The surface that this nanobody covers is pieced together from distant parts of the target chain: an extended N-terminal strand, the end of a helix and the loop after it, neighbouring loops, and the C-terminus. The target is a peptidase C39-like domain-containing protein from Desulfatibacillum. All structures and binding effects described here are computed predictions, not experimental measurements.

Target sequence: MKQPAPLAFWKQSKFNSCGPAVMMTALHELGMPGLSEKREMEIWKQVKHPFGLGSLPARMAIYAASQGVKVKFLHKNISPDHFKIYWKTPRKTLHKQLIRTYYETAKEAENNGLPTEHYQDEQEILDRLMETPGLRVIYLIIDDDGVLHFVLAREKDGRIVVMDPYYGRNNVFDLPDFQNRRFPAMVGYAILLSA

Starting nanobody: QVQLQESGGGSVQAGGSLTLSCAASGYTDNIITMGWFRQAPGKENEGVAAINRRTGITTYADSVKGRFTISRDNAKDTVYLRMNSLKPEDTAIYYCASLVFDEDEGDFYFYWGQGTQVTVSS

The two are predicted to dock like this:
Amino acid sequence: MKQPAPLAFWKQSKFNSCGPAVMMTALHELGMPGLSEKREMEIWKQVKHPFGLGSLPARMAIYAASQGVKVKFLHKNISPDHFKIYWKTPRKTLHKQLIRTYYETAKEAENNGLPTEHYQDEQEILDRLMETPGLRVIYLIIDDDGVLHFVLAREKDGRIVVMDPYYGRNNVFDLPDFQNRRFPAMVGYAILLSA
Amino acid sequence: QVQLQESGGGSVQAGGSLTLSCAASGYTDNIITMGWFRQAPGKENEGVAAINRRTGITTYADSVKGRFTISRDNAKDTVYLRMNSLKPEDTAIYYCASLVFDEDEGDFYFYWGQGTQVTVSS
């Protein structure tokens, strides 16, 4: 009997465990099955920010590579000194610290051999998502409240299905809706995963 | 096109052991992962164990860790589930499944075996 593999979803178990939640979901879909709070927390130990402020994108990419999936880490290579925070947020100092840590760990990971690409335009990643069947993209975004957050995107039937671990569900976007609603929120770090 | 044939099911007393086999045929080079699901009466399907074809990395449900071992013979395109220390709650129909990326459809598909009954009595 043959049937389509269903797209998975998972509600993050902790306030700041969105990174491990999307990672676990992507790995599950890519042939490393298992969705549980225990697995989510095991991943979090490997990827979390040292001060408990969410997850580091570079560590997430390293973790994925250790699990045997194909990984490419993409970021805009913007120095923290030149990174501009355009979102209205009372958390500018915290965001500057987080962005600096993301950048430093990204450069360290690249220097240690993590497959890395630098990109400029969010359309580049969307084009690859739509043109590469089976590709999963973990995006770092910032929400309307100024909270840094990870979501998982994949193409299905010409549309983009986004798993947002805050809600633990899949939402479907056509291309214009995704571009209009998601591009402005993207921070400039993404992880491309395939089986 | 992947075809899966299970064998090795049966009845055993609690504490006993069984080994299930699943032989794959057809386009087996496209298999990403092979594994086992089970369905107990009145319950949903649950994943039991899986092994990645390329890397050999295994995953297990918490309920079977330390008791069940999945292994693969790549030359025979066959996976084995060795089940030790069986409990009555392990009673279920066990299904072999393979995850395949179907390039024509551009998506992931499961192929399923017919299932084999495992019954564990007190």

Residues are numbered sequentially along each chain, not by an antibody scheme. At the start, the binder's CDR3 runs along the target's N-terminal strand, while CDR1 and CDR2 meet the loop around target G31 to P33. Each round mutates the incumbent, the best design so far, and is judged against it.

Round 1 makes the mutations N52Q, E105Q, Y109F and F110Y, and the result is a better predicted binder. In CDR2, the longer Q52 rests against target M32, which asparagine only grazes. In CDR3, Q105 just reaches target K2, F109 keeps the packing on target K2, Q3 and P4, and Y110 keeps the backbone hydrogen bond to target Q3 and the contact with A5, though not with P6. Binder T59 gains a hydrogen bond to the target P33 backbone. The credit cannot be divided, and all four mutations carry forward.

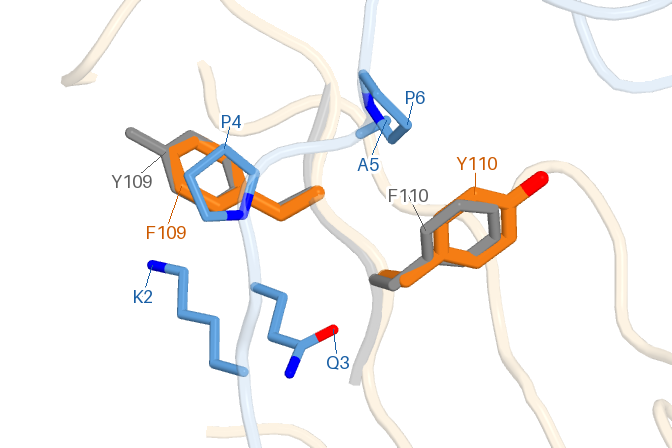
Y109F and F110Y beside target K2 to P6, with old side chains gray, new ones orange and target residues blue. Only one of the repeated predictions is pictured each time, with dashes for its possible hydrogen bonds; a bond that most other predictions lack is treated as absent in the text.

Round 2 tries L99N, Y110W and Y111L, giving a far poorer predicted binder. It has no reliable pose from which to read new contacts. In the incumbent, L99 brushes target A5 and E29 to G31, while Y110 and Y111 lie on target A5 and K2. Reshaping both strand contacts and adding a polar group nearby may unseat CDR3.

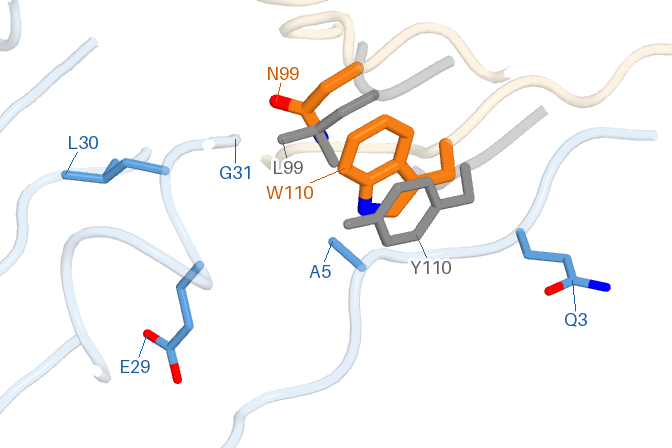
Y110W and L99N with target Q3, A5 and E29 to G31.

Round 3 combines T33S, F101Y, F109Y and Y110F. This is a much poorer predicted binder. In CDR1, S33 holds target G31 as threonine does, and positions 109 and 110 keep their contacts. Y101 stays on target P133 but leaves G134, binder T59 loses its hydrogen bond, and binder F108 comes away from target A195. These modest changes do not clearly explain so large a drop.

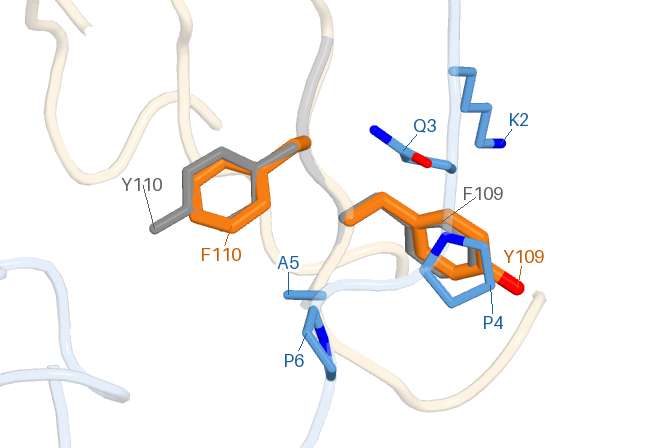
F109Y and Y110F along target K2 to P6.

With Q52N, F101W and Y110F, round 4 also yields a far poorer predicted binder. N52 withdraws from target M32, W101 still covers target P133 and G134, and F110 adds target P6. Framework W112 loses a hydrogen bond to target Q3, although polar contacts form with target K2 and K38. Y110F is shared with round 3, which suggests, without isolating it, that the hydroxyl is useful.

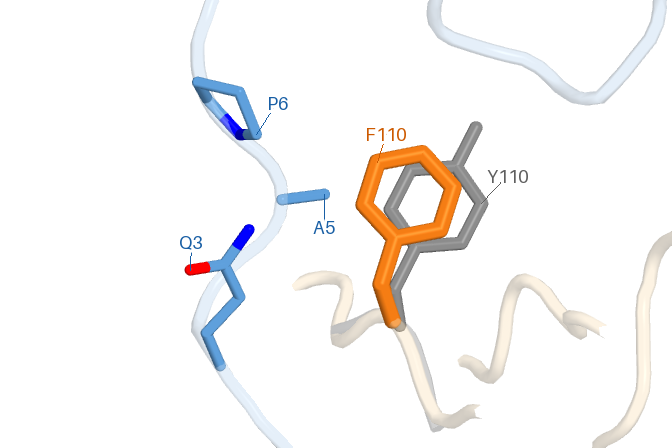
Y110F beside target Q3, A5 and P6.

Round 5 adds hydroxyls through F101Y and F108Y and produces a better predicted binder. Y108 keeps phenylalanine's place among target L30, G134, R136 and A195, and adds hydrogen bonds to the G134 and A195 backbones. Y101 contacts target P133 but not G134. Binder F37 and L99 gain packing on target P33 and on L30 and G31, respectively. These gains may outweigh the losses, which include the salt bridge from binder D107 to target K156. Both tyrosines enter the incumbent.

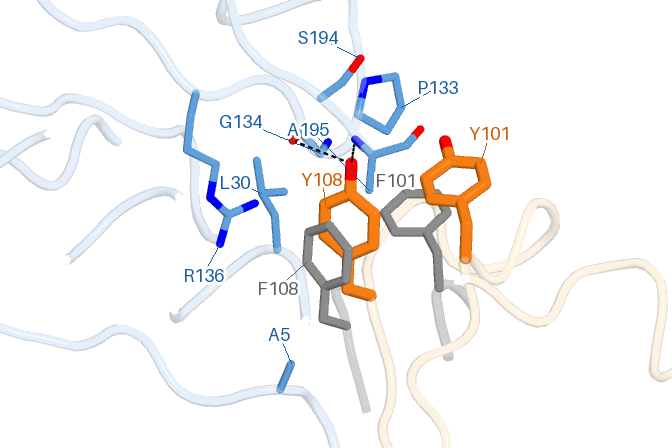
F108Y and F101Y among target L30, P133, G134, R136 and A195.

Round 6 brings Y110S and Y111M, and the variant is a far poorer predicted binder. No dependable pose emerges. The replaced rings lie against target A5 and K2, and a small serine and a flexible methionine probably give the backbone pairing less support.

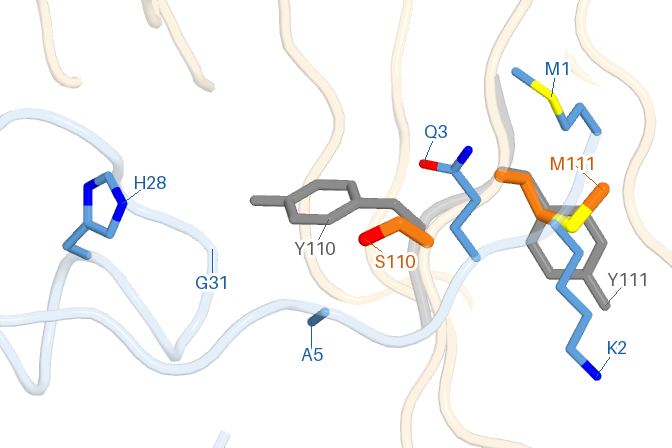
Y110S and Y111M laid onto the incumbent's pose, near target M1, K2, Q3 and A5.

In round 7, A50V, Q105E and Y108F make a better predicted binder. In CDR2, V50 offers target P33 a larger nonpolar side chain than alanine, a plausible match for a proline ring. E105, like glutamine, only grazes target K2, though its charge is complementary. F108 gives up the hydroxyl's hydrogen bonds and the contact with target A195, so those are evidently dispensable in this combination. All three mutations are kept.

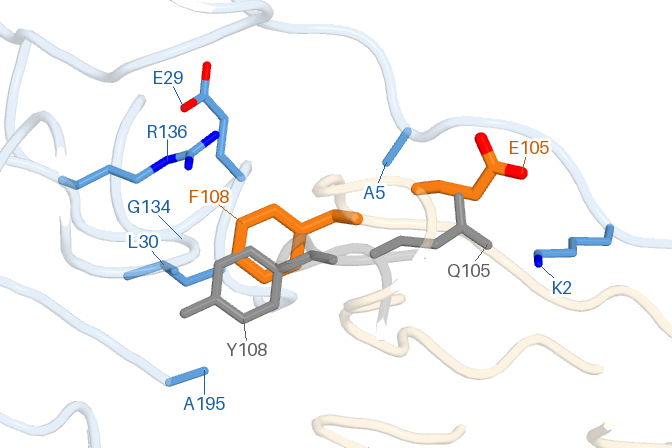
Y108F and Q105E with target K2, L30, G134, R136 and A195.

Round 8 tests Y101V, D107Q, Y110W and Y111W, which leave a much poorer predicted binder. It cannot be placed on the target with confidence. In the incumbent, Y101 covers target P133 and G134, and D107 again pairs with target K156. Removing that ring and that charge could each hurt, as could enlarging the two rings along the strand.

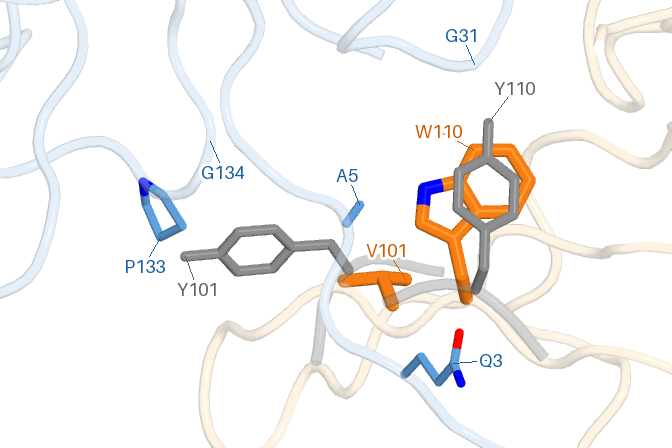
Y110W and Y101V laid onto the incumbent's pose, with target Q3, A5, P133 and G134.

Round 9 applies I32L, V50A, Y101F and F109Y. The outcome is a far poorer predicted binder. Each mutated residue keeps its target partners, but binder F37 leaves target P33, and binder Q52 trades its hold on target Q67 and G68 for M32. Conservative substitutions can apparently shift contacts elsewhere, although the responsible mutation is unclear.

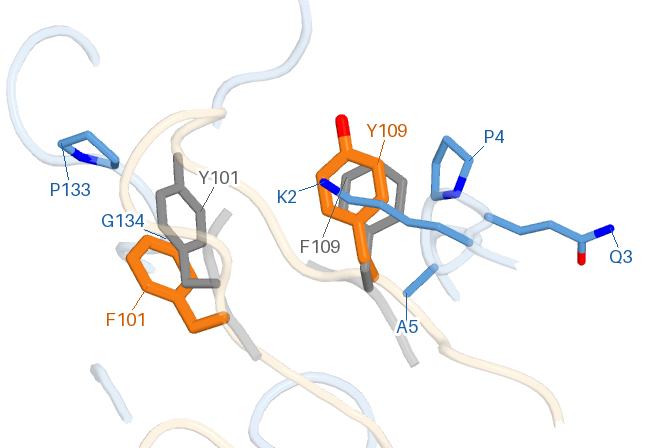
F109Y and Y101F beside target K2 to A5, P133 and G134.

Round 10, with R54S and D102A, gives a poorer predicted binder. In CDR2, R54 hydrogen-bonds to the target G68 backbone and leans on K70, while in CDR3, D102 forms a salt bridge with target K2. Neither short replacement keeps a stable contact. Removing the positive charge beside target K70, and a new bridge from binder E105 to target K2, seem insufficient compensation.

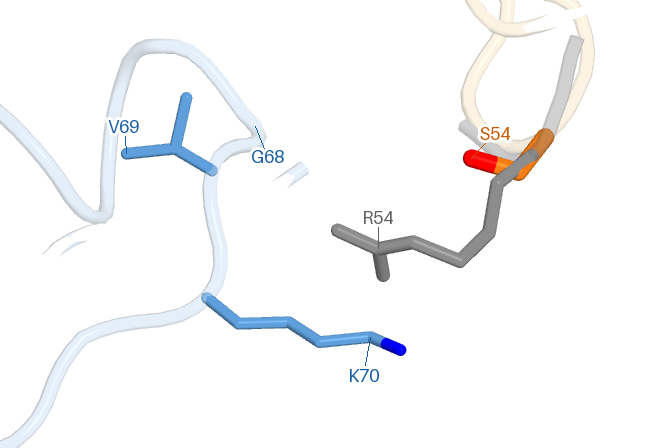
R54S beside target G68, V69 and K70.

Round 11 pairs I57Y with L99D, and this is a far poorer predicted binder. The nanobody adopts a different pose. Whereas I57 touches target Q67, Y57 has no lasting partner, and position 99 exchanges packing on target L30 for a salt bridge to K48. A carboxylate probably suits the leucine surface badly, and a new salt bridge need not signal improvement.

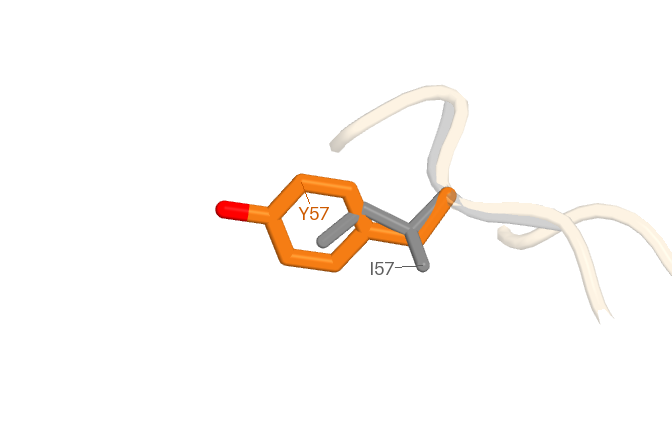
I57Y with the old binder laid onto the new pose and no target residue close enough to draw.

R54Y and Y110T, in round 12, make a much poorer predicted binder. Its pose is uncertain. Arginine's bond to target G68 and tyrosine's packing on target A5 are both at stake, so CDR2 and CDR3 may be loosened together.

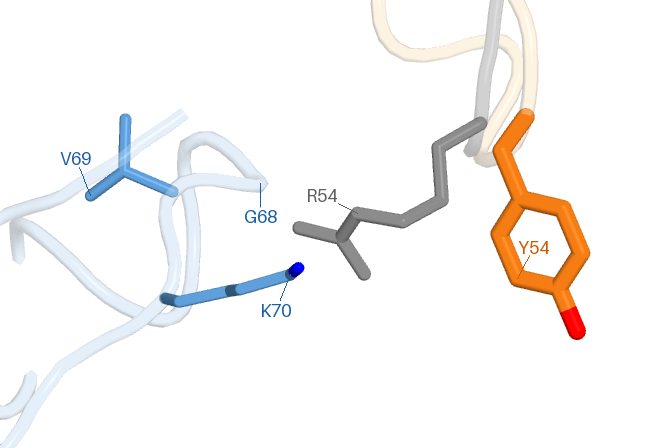
R54Y laid onto the incumbent's pose, beside target G68 to K70.

Round 13 introduces I32L, F109Y and Y110R, again a far poorer predicted binder. There is no trustworthy pose. L32 and Y109 both keep their contacts in round 9, so suspicion for the lost pose falls on R110, which puts a flexible, charged side chain where a ring meets nonpolar target A5.

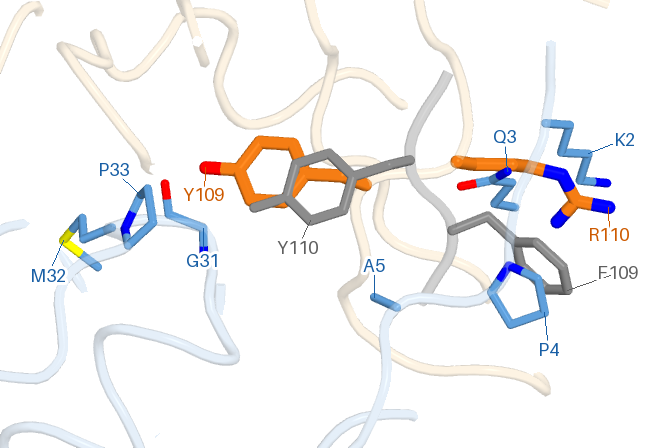
F109Y and Y110R laid onto the incumbent's pose, with target K2 to A5 and G31 to P33.

Round 14 carries I57L, Y101M and D107T, and the design is a much poorer predicted binder. Its placement is unresolved. As in round 8, the ring over target P133 and the charge facing target K156 disappear together, here alongside a change of shape against target Q67. The repetition hints that one or both CDR3 contacts matter.

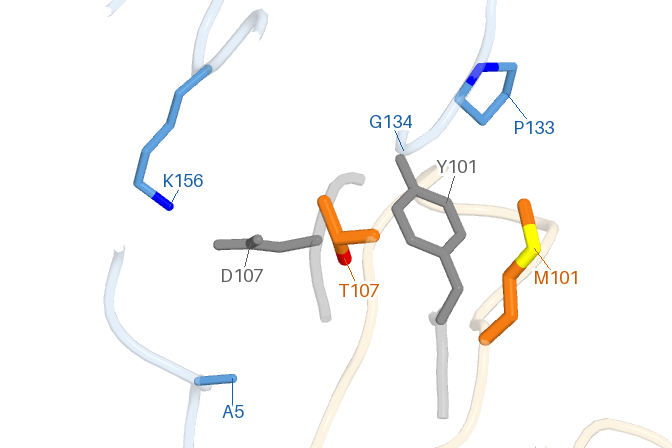
Y101M and D107T laid onto the incumbent's pose, near target P133, G134 and K156.

From Q52M, T55H, D102Y and F108Y, round 15 obtains a far poorer predicted binder. M52 and H55 stay against target G68, but methionine lacks glutamine's hydrogen bond to target Q67. Y102 replaces the salt bridge to target K2 with packing, and binder T33 and R54 lose their hydrogen bonds to the target backbone. Y108 bonds to target A195 again and binder E105 pairs with target K2, but such gains apparently cannot cover the losses.

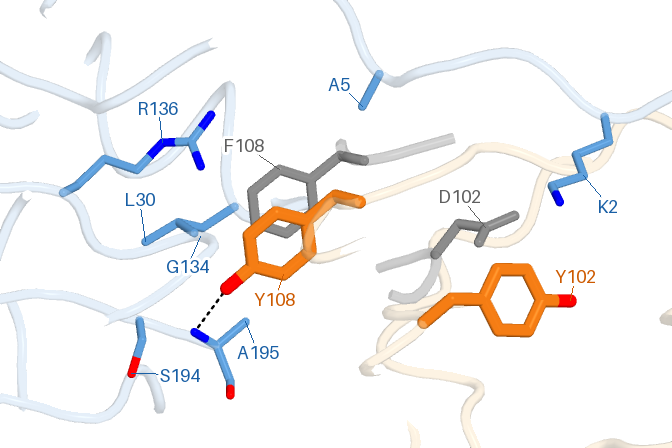
F108Y and D102Y with target K2, L30, G134, R136 and A195.

Round 16 makes Q52T and I57R, resulting in a much poorer predicted binder. No convincing pose is found. Both original residues contact target Q67. Threonine may be too short to reach its backbone, and arginine may fit badly in the place of compact isoleucine.

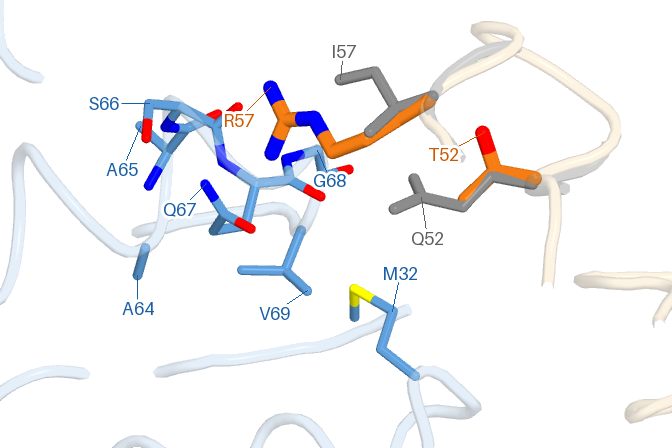
I57R and Q52T laid onto the incumbent's pose, near target M32 and A64 to V69.

The best design overall is the incumbent from round 7. It differs from the start by A50V, N52Q, F101Y, Y109F and F110Y, and is a far better predicted binder with a confidently modelled interface.

Final nanobody: QVQLQESGGGSVQAGGSLTLSCAASGYTDNIITMGWFRQAPGKENEGVAVIQRRTGITTYADSVKGRFTISRDNAKDTVYLRMNSLKPEDTAIYYCASLVYDEDEGDFFYYWGQGTQVTVSS

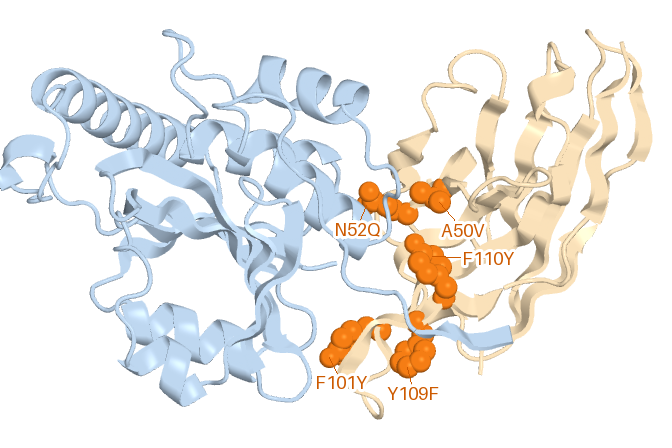
The final complex, with the target pale blue, the binder pale orange and side chains that differ from the start as orange spheres.

The predictions favor a binder that pairs its backbone with target M1, Q3 and A5 through an aromatic run at positions 108 to 112. Position 108 accepts phenylalanine or tyrosine against target L30, G134 and R136, and every improved design has F109 and Y110. Around this core, the favored binder places Y101 and V50 on target P133 and P33, L99 on target L30, and acidic D102 and D107 opposite target K2 and K156. Binder T33, Q52 and R54 supply hydrogen bonds to the target backbone at G31, Q67 and G68. Because mutations always come in groups, each individual preference is an inference. With that caution, the predictions argue against replacing Y110 or Y111, making position 99 polar, removing the ring at 101, neutralizing the two aspartates, or giving up the long polar side chains at 52 and 54.